# Side-chain swaps in a minibinder for a DUF1830 protein

The target is a DUF1830 domain-containing protein from Gloeothece.

Target sequence: MTQIFSPPGTDTSQQILCCYCNDTEQTIIARITNLNQRDCERVIFPKECFFFNVPPDAKLEIYRQSIIGVIEDVIPCVELQTS

Starting binder: SEREEAEAVFEEIKELLEAGKPTAAIRVLDNFLNAEMLDRITKYIPREDIREVFLLLFRLVRAPDSEILTKLIEAIEKMEEQVLAVLSQ

A model of the two together, with the target as the first chain:
């Protein structure tokens, strides 16, 4: 069962469905930012995909265990939009 | 033994947390919970229990918080019991 995360307090009519897959062998932490609300975090295990609904201007920050506290990658969520 | 190695890992994690070194604790935990170990233990342990530990560690690294530390120690001890039970089979 795939769960789809939606940050609280966002207007669903303006959201895009995104997917981020952790293709690595390490657990990562993804943080959804540039929201009108509090940032949200999700732990993603190796080879798992994270599905989420966000406004188009949201961004996804990726943190890896070796440098927790430093952003590894910042991805505009429109780049993760599923068709 | 594999059980004894796991006991040492959890002891080290708790020692690092008591020393105020949560970044090091995350590193020790992630090295132990590699993809293979996660596949083995998540057959018996809910993934969300393990995610909670990583999330609390991440939040603690970002900001010291005694309530988070307390929750984290409780979650780690629960996960330790679960992991040791799996590895004792």
């Amino acid at each position: 069962m795939t769960q789809i995360f939606s940050p609280p307090g966002t207007d669903t009519s303006q959201q895009i469905l995104c997917c981020y897959c952790n293709d690595t062998e390490q657990t990562i932490i993804a943080r959804i930012t540039n929201l009108n609300q509090r940032d949200c975090e999700r732990v993603i295990f190796p080879k798992e995909c994270f599905f989420f609904n966000v406004p188009p201007d949201a961004k996804l920050e990726i943190y890896r265990q070796s440098i927790i506290g430093v952003i590894e990658d910042v991805i505009p969520c429109v780049e993760l939009q599923t068709s | 033994s594999e059980r004894e190695e796991a006991e040492a890992v959890f002891e080290e994690i708790k020692e690092l947390l008591e020393a105020g070194k949560p970044t090091a604790a995350i590193r020790v935990l992630d090295n132990f919970l590699n993809a293979e170990m996660l596949d083995r233990i998540t057959k018996y342990i809910p993934r969300e229990d393990i995610r909670e530990v990583f999330l609390l560690l991440f939040r603690l690294v970002r900001a010291p918080d005694s309530e988070i530390l307390t929750k984290l120690i409780e979650a780690i001890e629960k996960m330790e019991e679960q992991v040791l039970a799996v590895l004792s089979q």

Every structure and binding outcome here comes from a computed prediction of the interface, not from measurement.

## Helix 4 against the target's strands

Binder F58, on helix 4, rests against target I29, E41, Y63 and I68. Is predicted binding better after F58M, or not?

It is worse, so the starting design remains the current lead. Methionine keeps the other contacts but misses target Y63, which suggests that the aromatic ring fills this patch better than a slender chain.

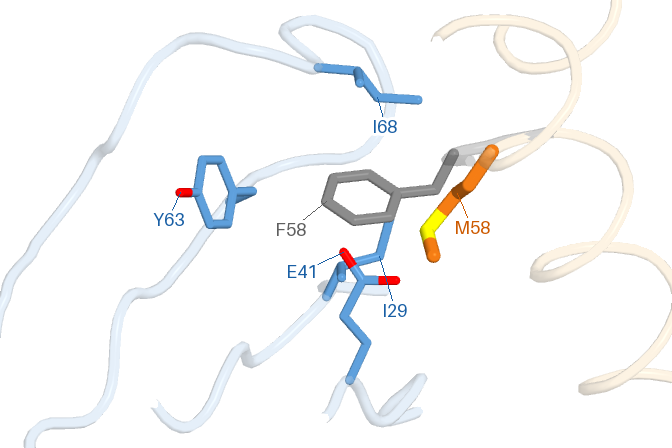
F58M beside target I29, E41, Y63 and I68, with the old side chain gray, the new one orange and target residues blue. Only one of the repeated predictions is pictured each time, with dashes for its possible hydrogen bonds; the text follows the consensus of the predictions, so the two can differ.

Binder R51 lies against target R42, V43 and F45, hydrogen-bonds to the V43 backbone and forms a salt bridge with target E48. With R51I and F58L together, is the binder expected to attach better?

No, far less well, and the model finds no reliable placement for it. Isoleucine cannot make arginine's polar links and leucine lacks the ring, but their shares of the damage cannot be separated.

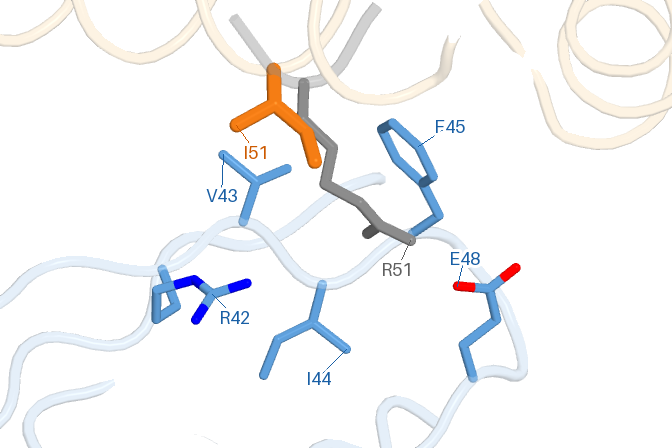
R51I with target R42, V43, I44, F45 and E48.

Could F58A, which removes the ring lying between target I29, E41, Y63 and I68, give the binder a tighter hold?

No, the predicted hold is looser. Alanine only grazes target I29, probably leaving a largely nonpolar patch uncovered.

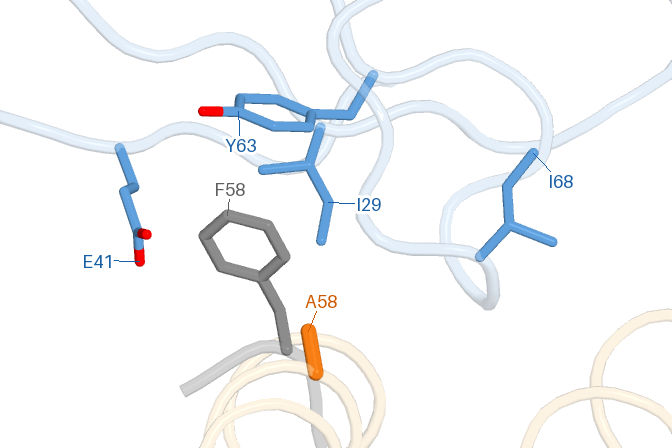
F58A with target I29, E41, Y63 and I68.

The binder's own E48 forms a salt bridge with target R42. Does E48W improve modelled binding, or not?

It makes it worse. Tryptophan finds no lasting partner, and contacts shift elsewhere, with binder A35 leaving target P46. The cost may come from the lost negative charge, from those shifts, or from both.

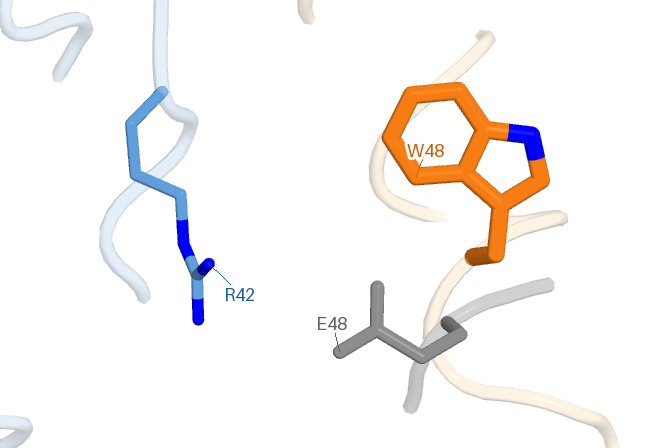
Binder swap E48W with target R42.

## Around target F45 and P46

Binder R47 leans on target F45 and pairs with the charge of target E48. Does the binder attach better after R47Y?

No, it is predicted to attach less well. Tyrosine still meets target F45, but the salt bridge disappears and binder A35 and L38 lose target P46. A ring apparently does not make up for these losses.

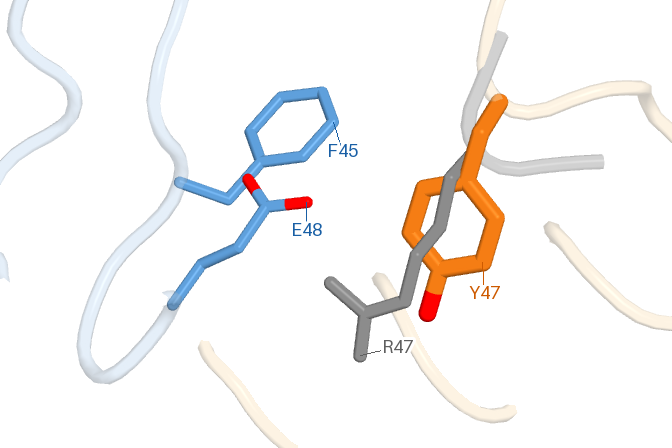
R47Y with target F45 and E48.

This trial swaps the same arginine, as R47I, and adds R62W, where binder R62 sits near the like charge of target R31. Could the pair tighten the hold?

No, the computed hold stays similar, and neither swap is kept. Binder I47 touches target F45 without a salt bridge, while W62 settles against target I29, R31 and Y63. A gain at 62 may offset a loss at 47, though this trial cannot establish that.

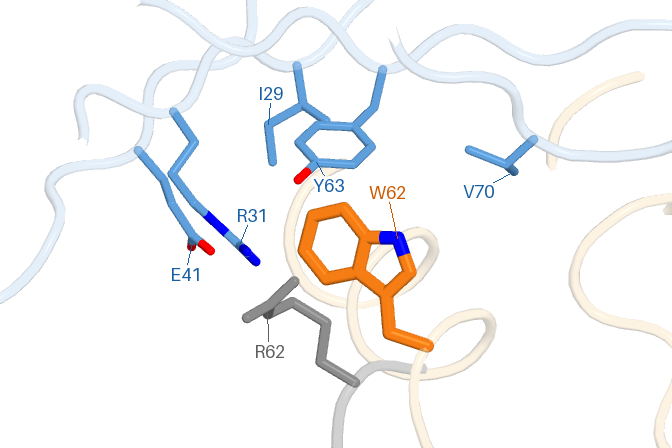
R62W with target I29, R31, E41, Y63 and V70.

Binder L38, on helix 3, covers target F45 and P46. Is binding better after L38A, or not?

The prediction is worse. Alanine makes no steady contact, and binder A35 also loses target P46. New contacts appear elsewhere, but leucine's nonpolar reach seems to matter more.

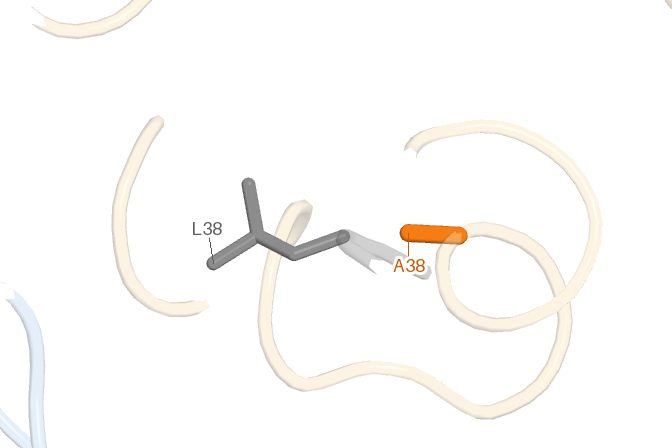
L38A, with the old binder laid onto the new pose and no target residue near enough to draw.

Binder I50 also presses on target F45. Would I50F make the binder attach better?

No, its modelled attachment weakens. The new ring only brushes target F45, and binder A35 and L38 come away from target P46. Phenylalanine is probably too bulky to sit well here.

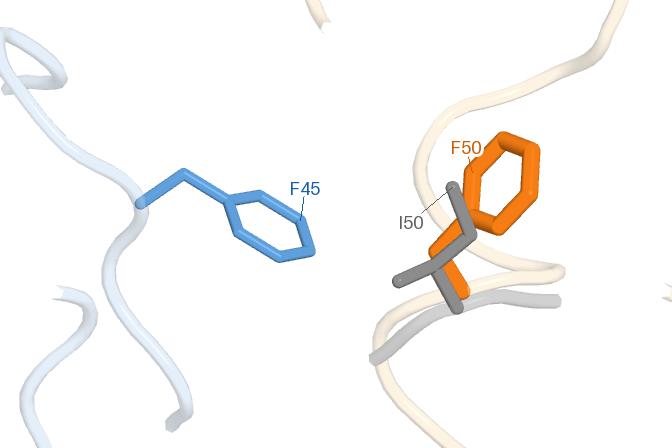
I50F with target F45.

Could I50L, which reshapes that same neighbour of target F45 without enlarging it, give a tighter hold?

No, the predicted hold is much the same, and isoleucine stays. Leucine maintains the contact with target F45, consistent with a position that suits a medium aliphatic side chain.

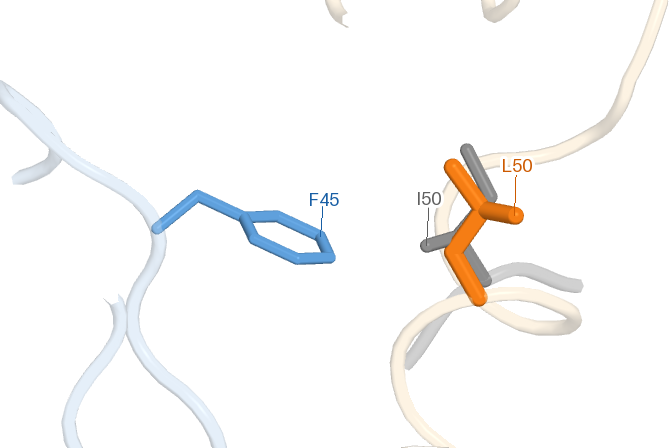
I50L with target F45.

Binder R51 links to target E48 and the V43 backbone and touches F45, while lying close to positively charged target R42. Is predicted binding better after R51K, or not?

Better, yes, and this design becomes the current lead. Lysine retains the hydrogen bond, the salt bridge and the packing against target V43 and F45, but no longer crowds target R42. Relief of that repulsion plausibly explains the gain, even though binder E48 loses its salt bridge to the same arginine.

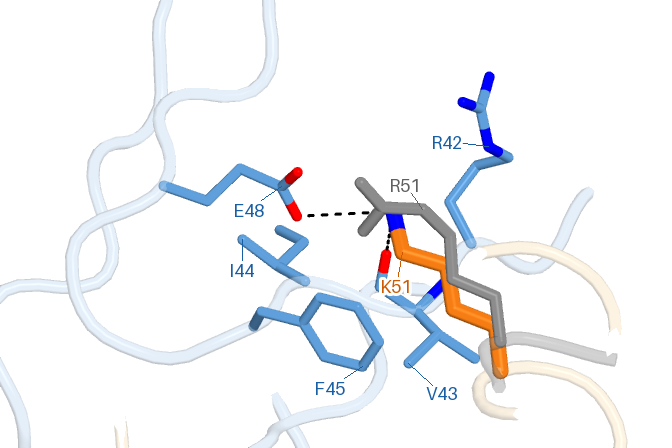
R51K with target R42, V43, I44, F45 and E48.

In the current lead, binder I50 touches target F45 and binder V61 touches target V70. Does the binder attach better with I50F and V61F?

No, it is expected to attach far less well. Binder F61 still meets target V70, but F50 has no stable contact. I50F was already harmful alone, so it probably contributes, while the part played by V61F is unresolved.

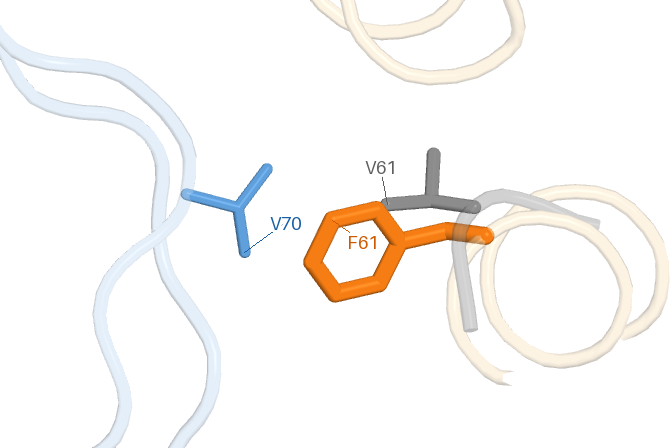
V61F with target V70.

Binder L38 sits against target F45 and P46, and binder F58 now meets target I29, Y63, R64 and V70. Could L38E with F58M tighten the hold?

No, the predicted hold is far looser, with no dependable pose from which to read contacts. F58M hurt on its own, and placing a charge against nonpolar target F45 and P46 may compound the loss.

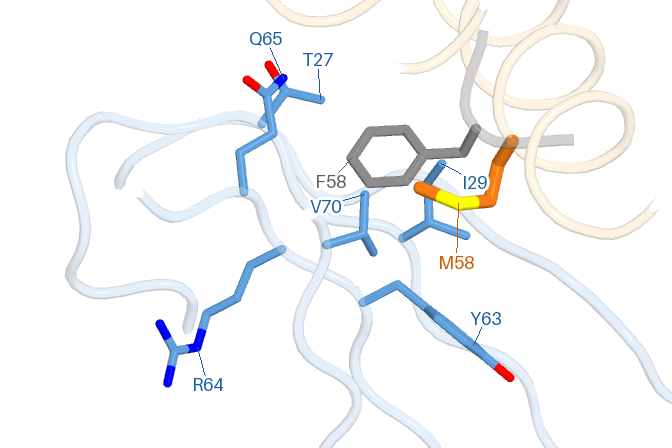
F58M with target T27, I29, Y63, R64, Q65 and V70.

## The flanks near target Q26 and R31

Binder D30, on helix 2, touches target Q26 and hydrogen-bonds to the backbone of target T27. Is binding better after D30G, or not?

Not better; the prediction is about unchanged, and the swap is dropped. Glycine keeps neither contact, which suggests that aspartate contributes little overall, perhaps because its hydrogen bond merely replaces one with water.

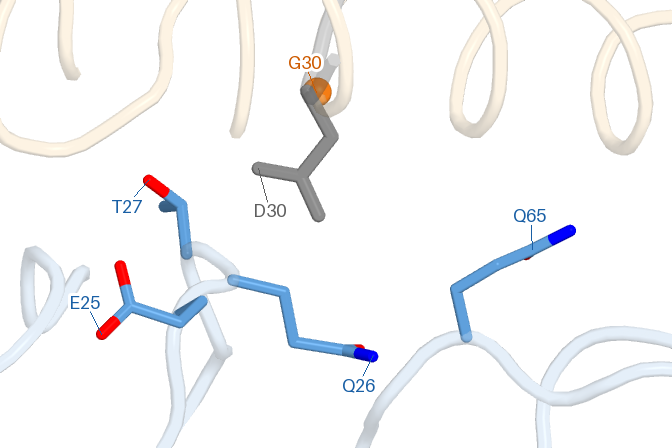
D30G with target E25, Q26, T27 and Q65.

In the current lead, binder R62 forms a salt bridge with target E41 while remaining near target R31. Does R62L help the binder attach?

No, it attaches about as before in the model, so arginine stays. Leucine rests on target Y63 instead. Removing an attraction and a repulsion together may roughly balance out.

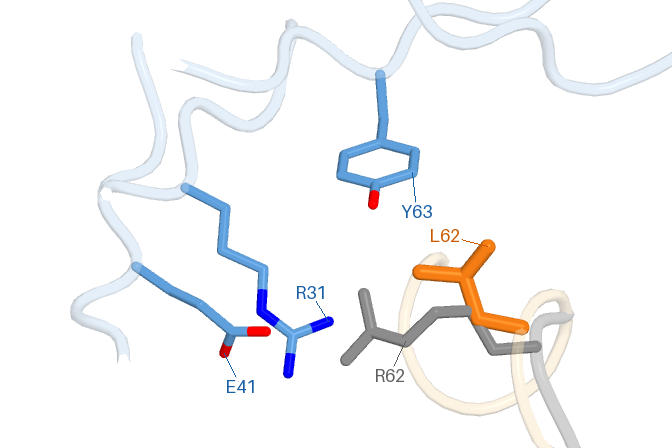
R62L with target R31, E41 and Y63.

D30V replaces the aspartate beside target Q26 and T27, and A75K changes a helix 5 residue with no steady target contact. Could the two give a tighter hold?

Yes, a tighter predicted hold, and both swaps join R51K in the current lead. Valine nestles against target Q26 and Q65, binder R62 gains packing against target R31, and binder K75 still has no regular partner. Valine's packing is the more visible explanation, but neither swap is tested alone, and lysine could help indirectly.

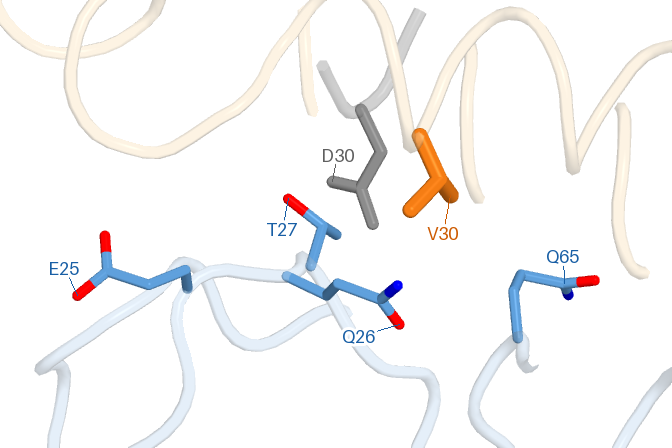
D30V with target E25, Q26, T27 and Q65.

## The strand surface from target I29 to V43

Binder F58 now contacts target I29, R31, E41 and Y63, while binder L38 still covers target F45 and P46. Is computed binding better after L38F and F58W, or not?

It is far worse. Binder W58 meets target I29 and Y63 and hydrogen-bonds to E41, but binder F38 keeps only target F45. Binder K51 also loses its backbone hydrogen bond and its salt bridge. One or both larger rings may push the binder out of position.

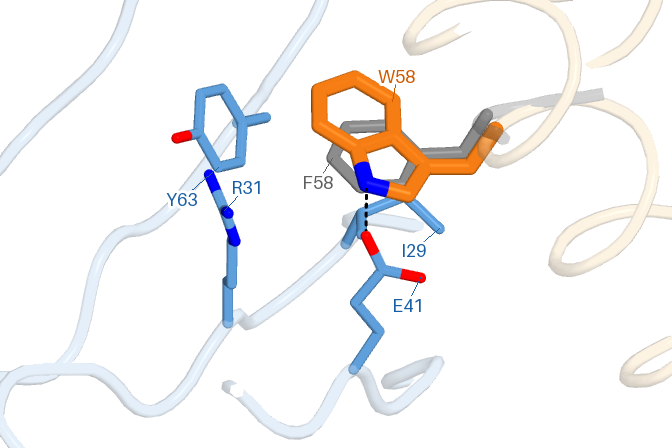
F58W with target I29, R31, E41 and Y63.

Binder L55 lies against target V43. Does the binder attach better after L55M?

No, it is predicted to attach less well, and leucine stays. Methionine touches the same target residue, so the contacts do not explain the difference.

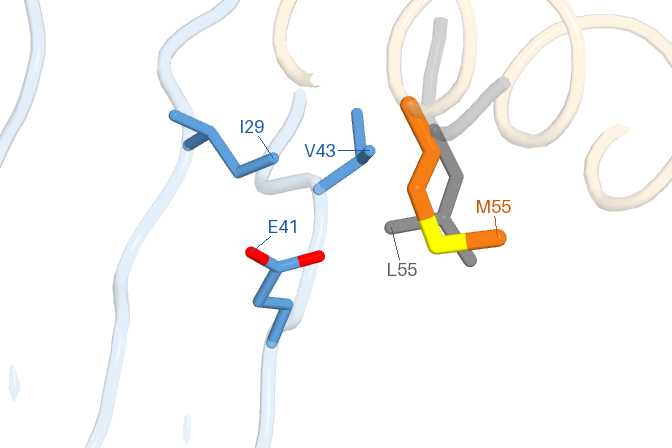
L55M with target I29, E41 and V43.

## What this target wants from a binder

The best design carries R51K, D30V and A75K. It is predicted to bind better than the start, with a confidently modelled interface.

Final binder: SEREEAEAVFEEIKELLEAGKPTAAIRVLVNFLNAEMLDRITKYIPREDIKEVFLLLFRLVRAPDSEILTKLIEKIEKMEEQVLAVLSQ

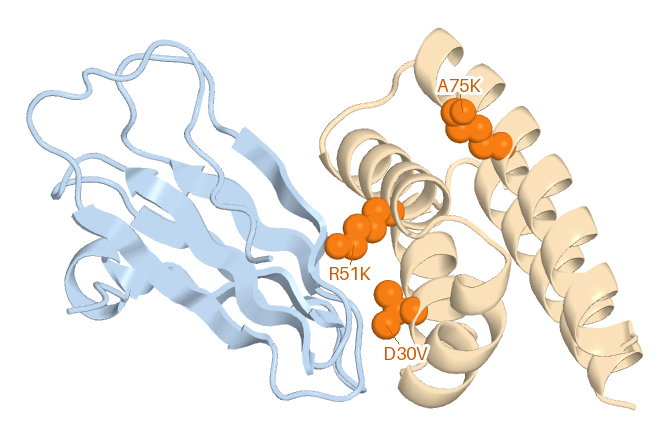
The whole final complex, with the target pale blue, the binder pale orange and the changed side chains as orange spheres.

The predictions favor a closely fitted nonpolar core on binder helices 3 and 4. That means phenylalanine at 58 against target I29 and Y63, leucine at 38 over target F45 and P46, isoleucine or leucine at 50 against target F45, and leucine at 55 on target V43. Binder F54 also sits in this core and R59 pairs with target E41, but neither is tested.

Around the core, they favor positive side chains facing target E48: arginine at 47, and lysine at 51, which also reaches the target V43 backbone while avoiding target R42. Glutamate is preferred to tryptophan at binder position 48. Positions 30 and 62 are more tolerant, and valine at 30 is favored in combination with lysine at 75.

The predictions argue against shrinking binder residues 38 or 58, and against an aromatic ring at 47 or 50. Designs with a charge at 38, isoleucine at 51, or bulkier residues at 38, 58 or 61 also fare badly, although that evidence comes only from paired swaps.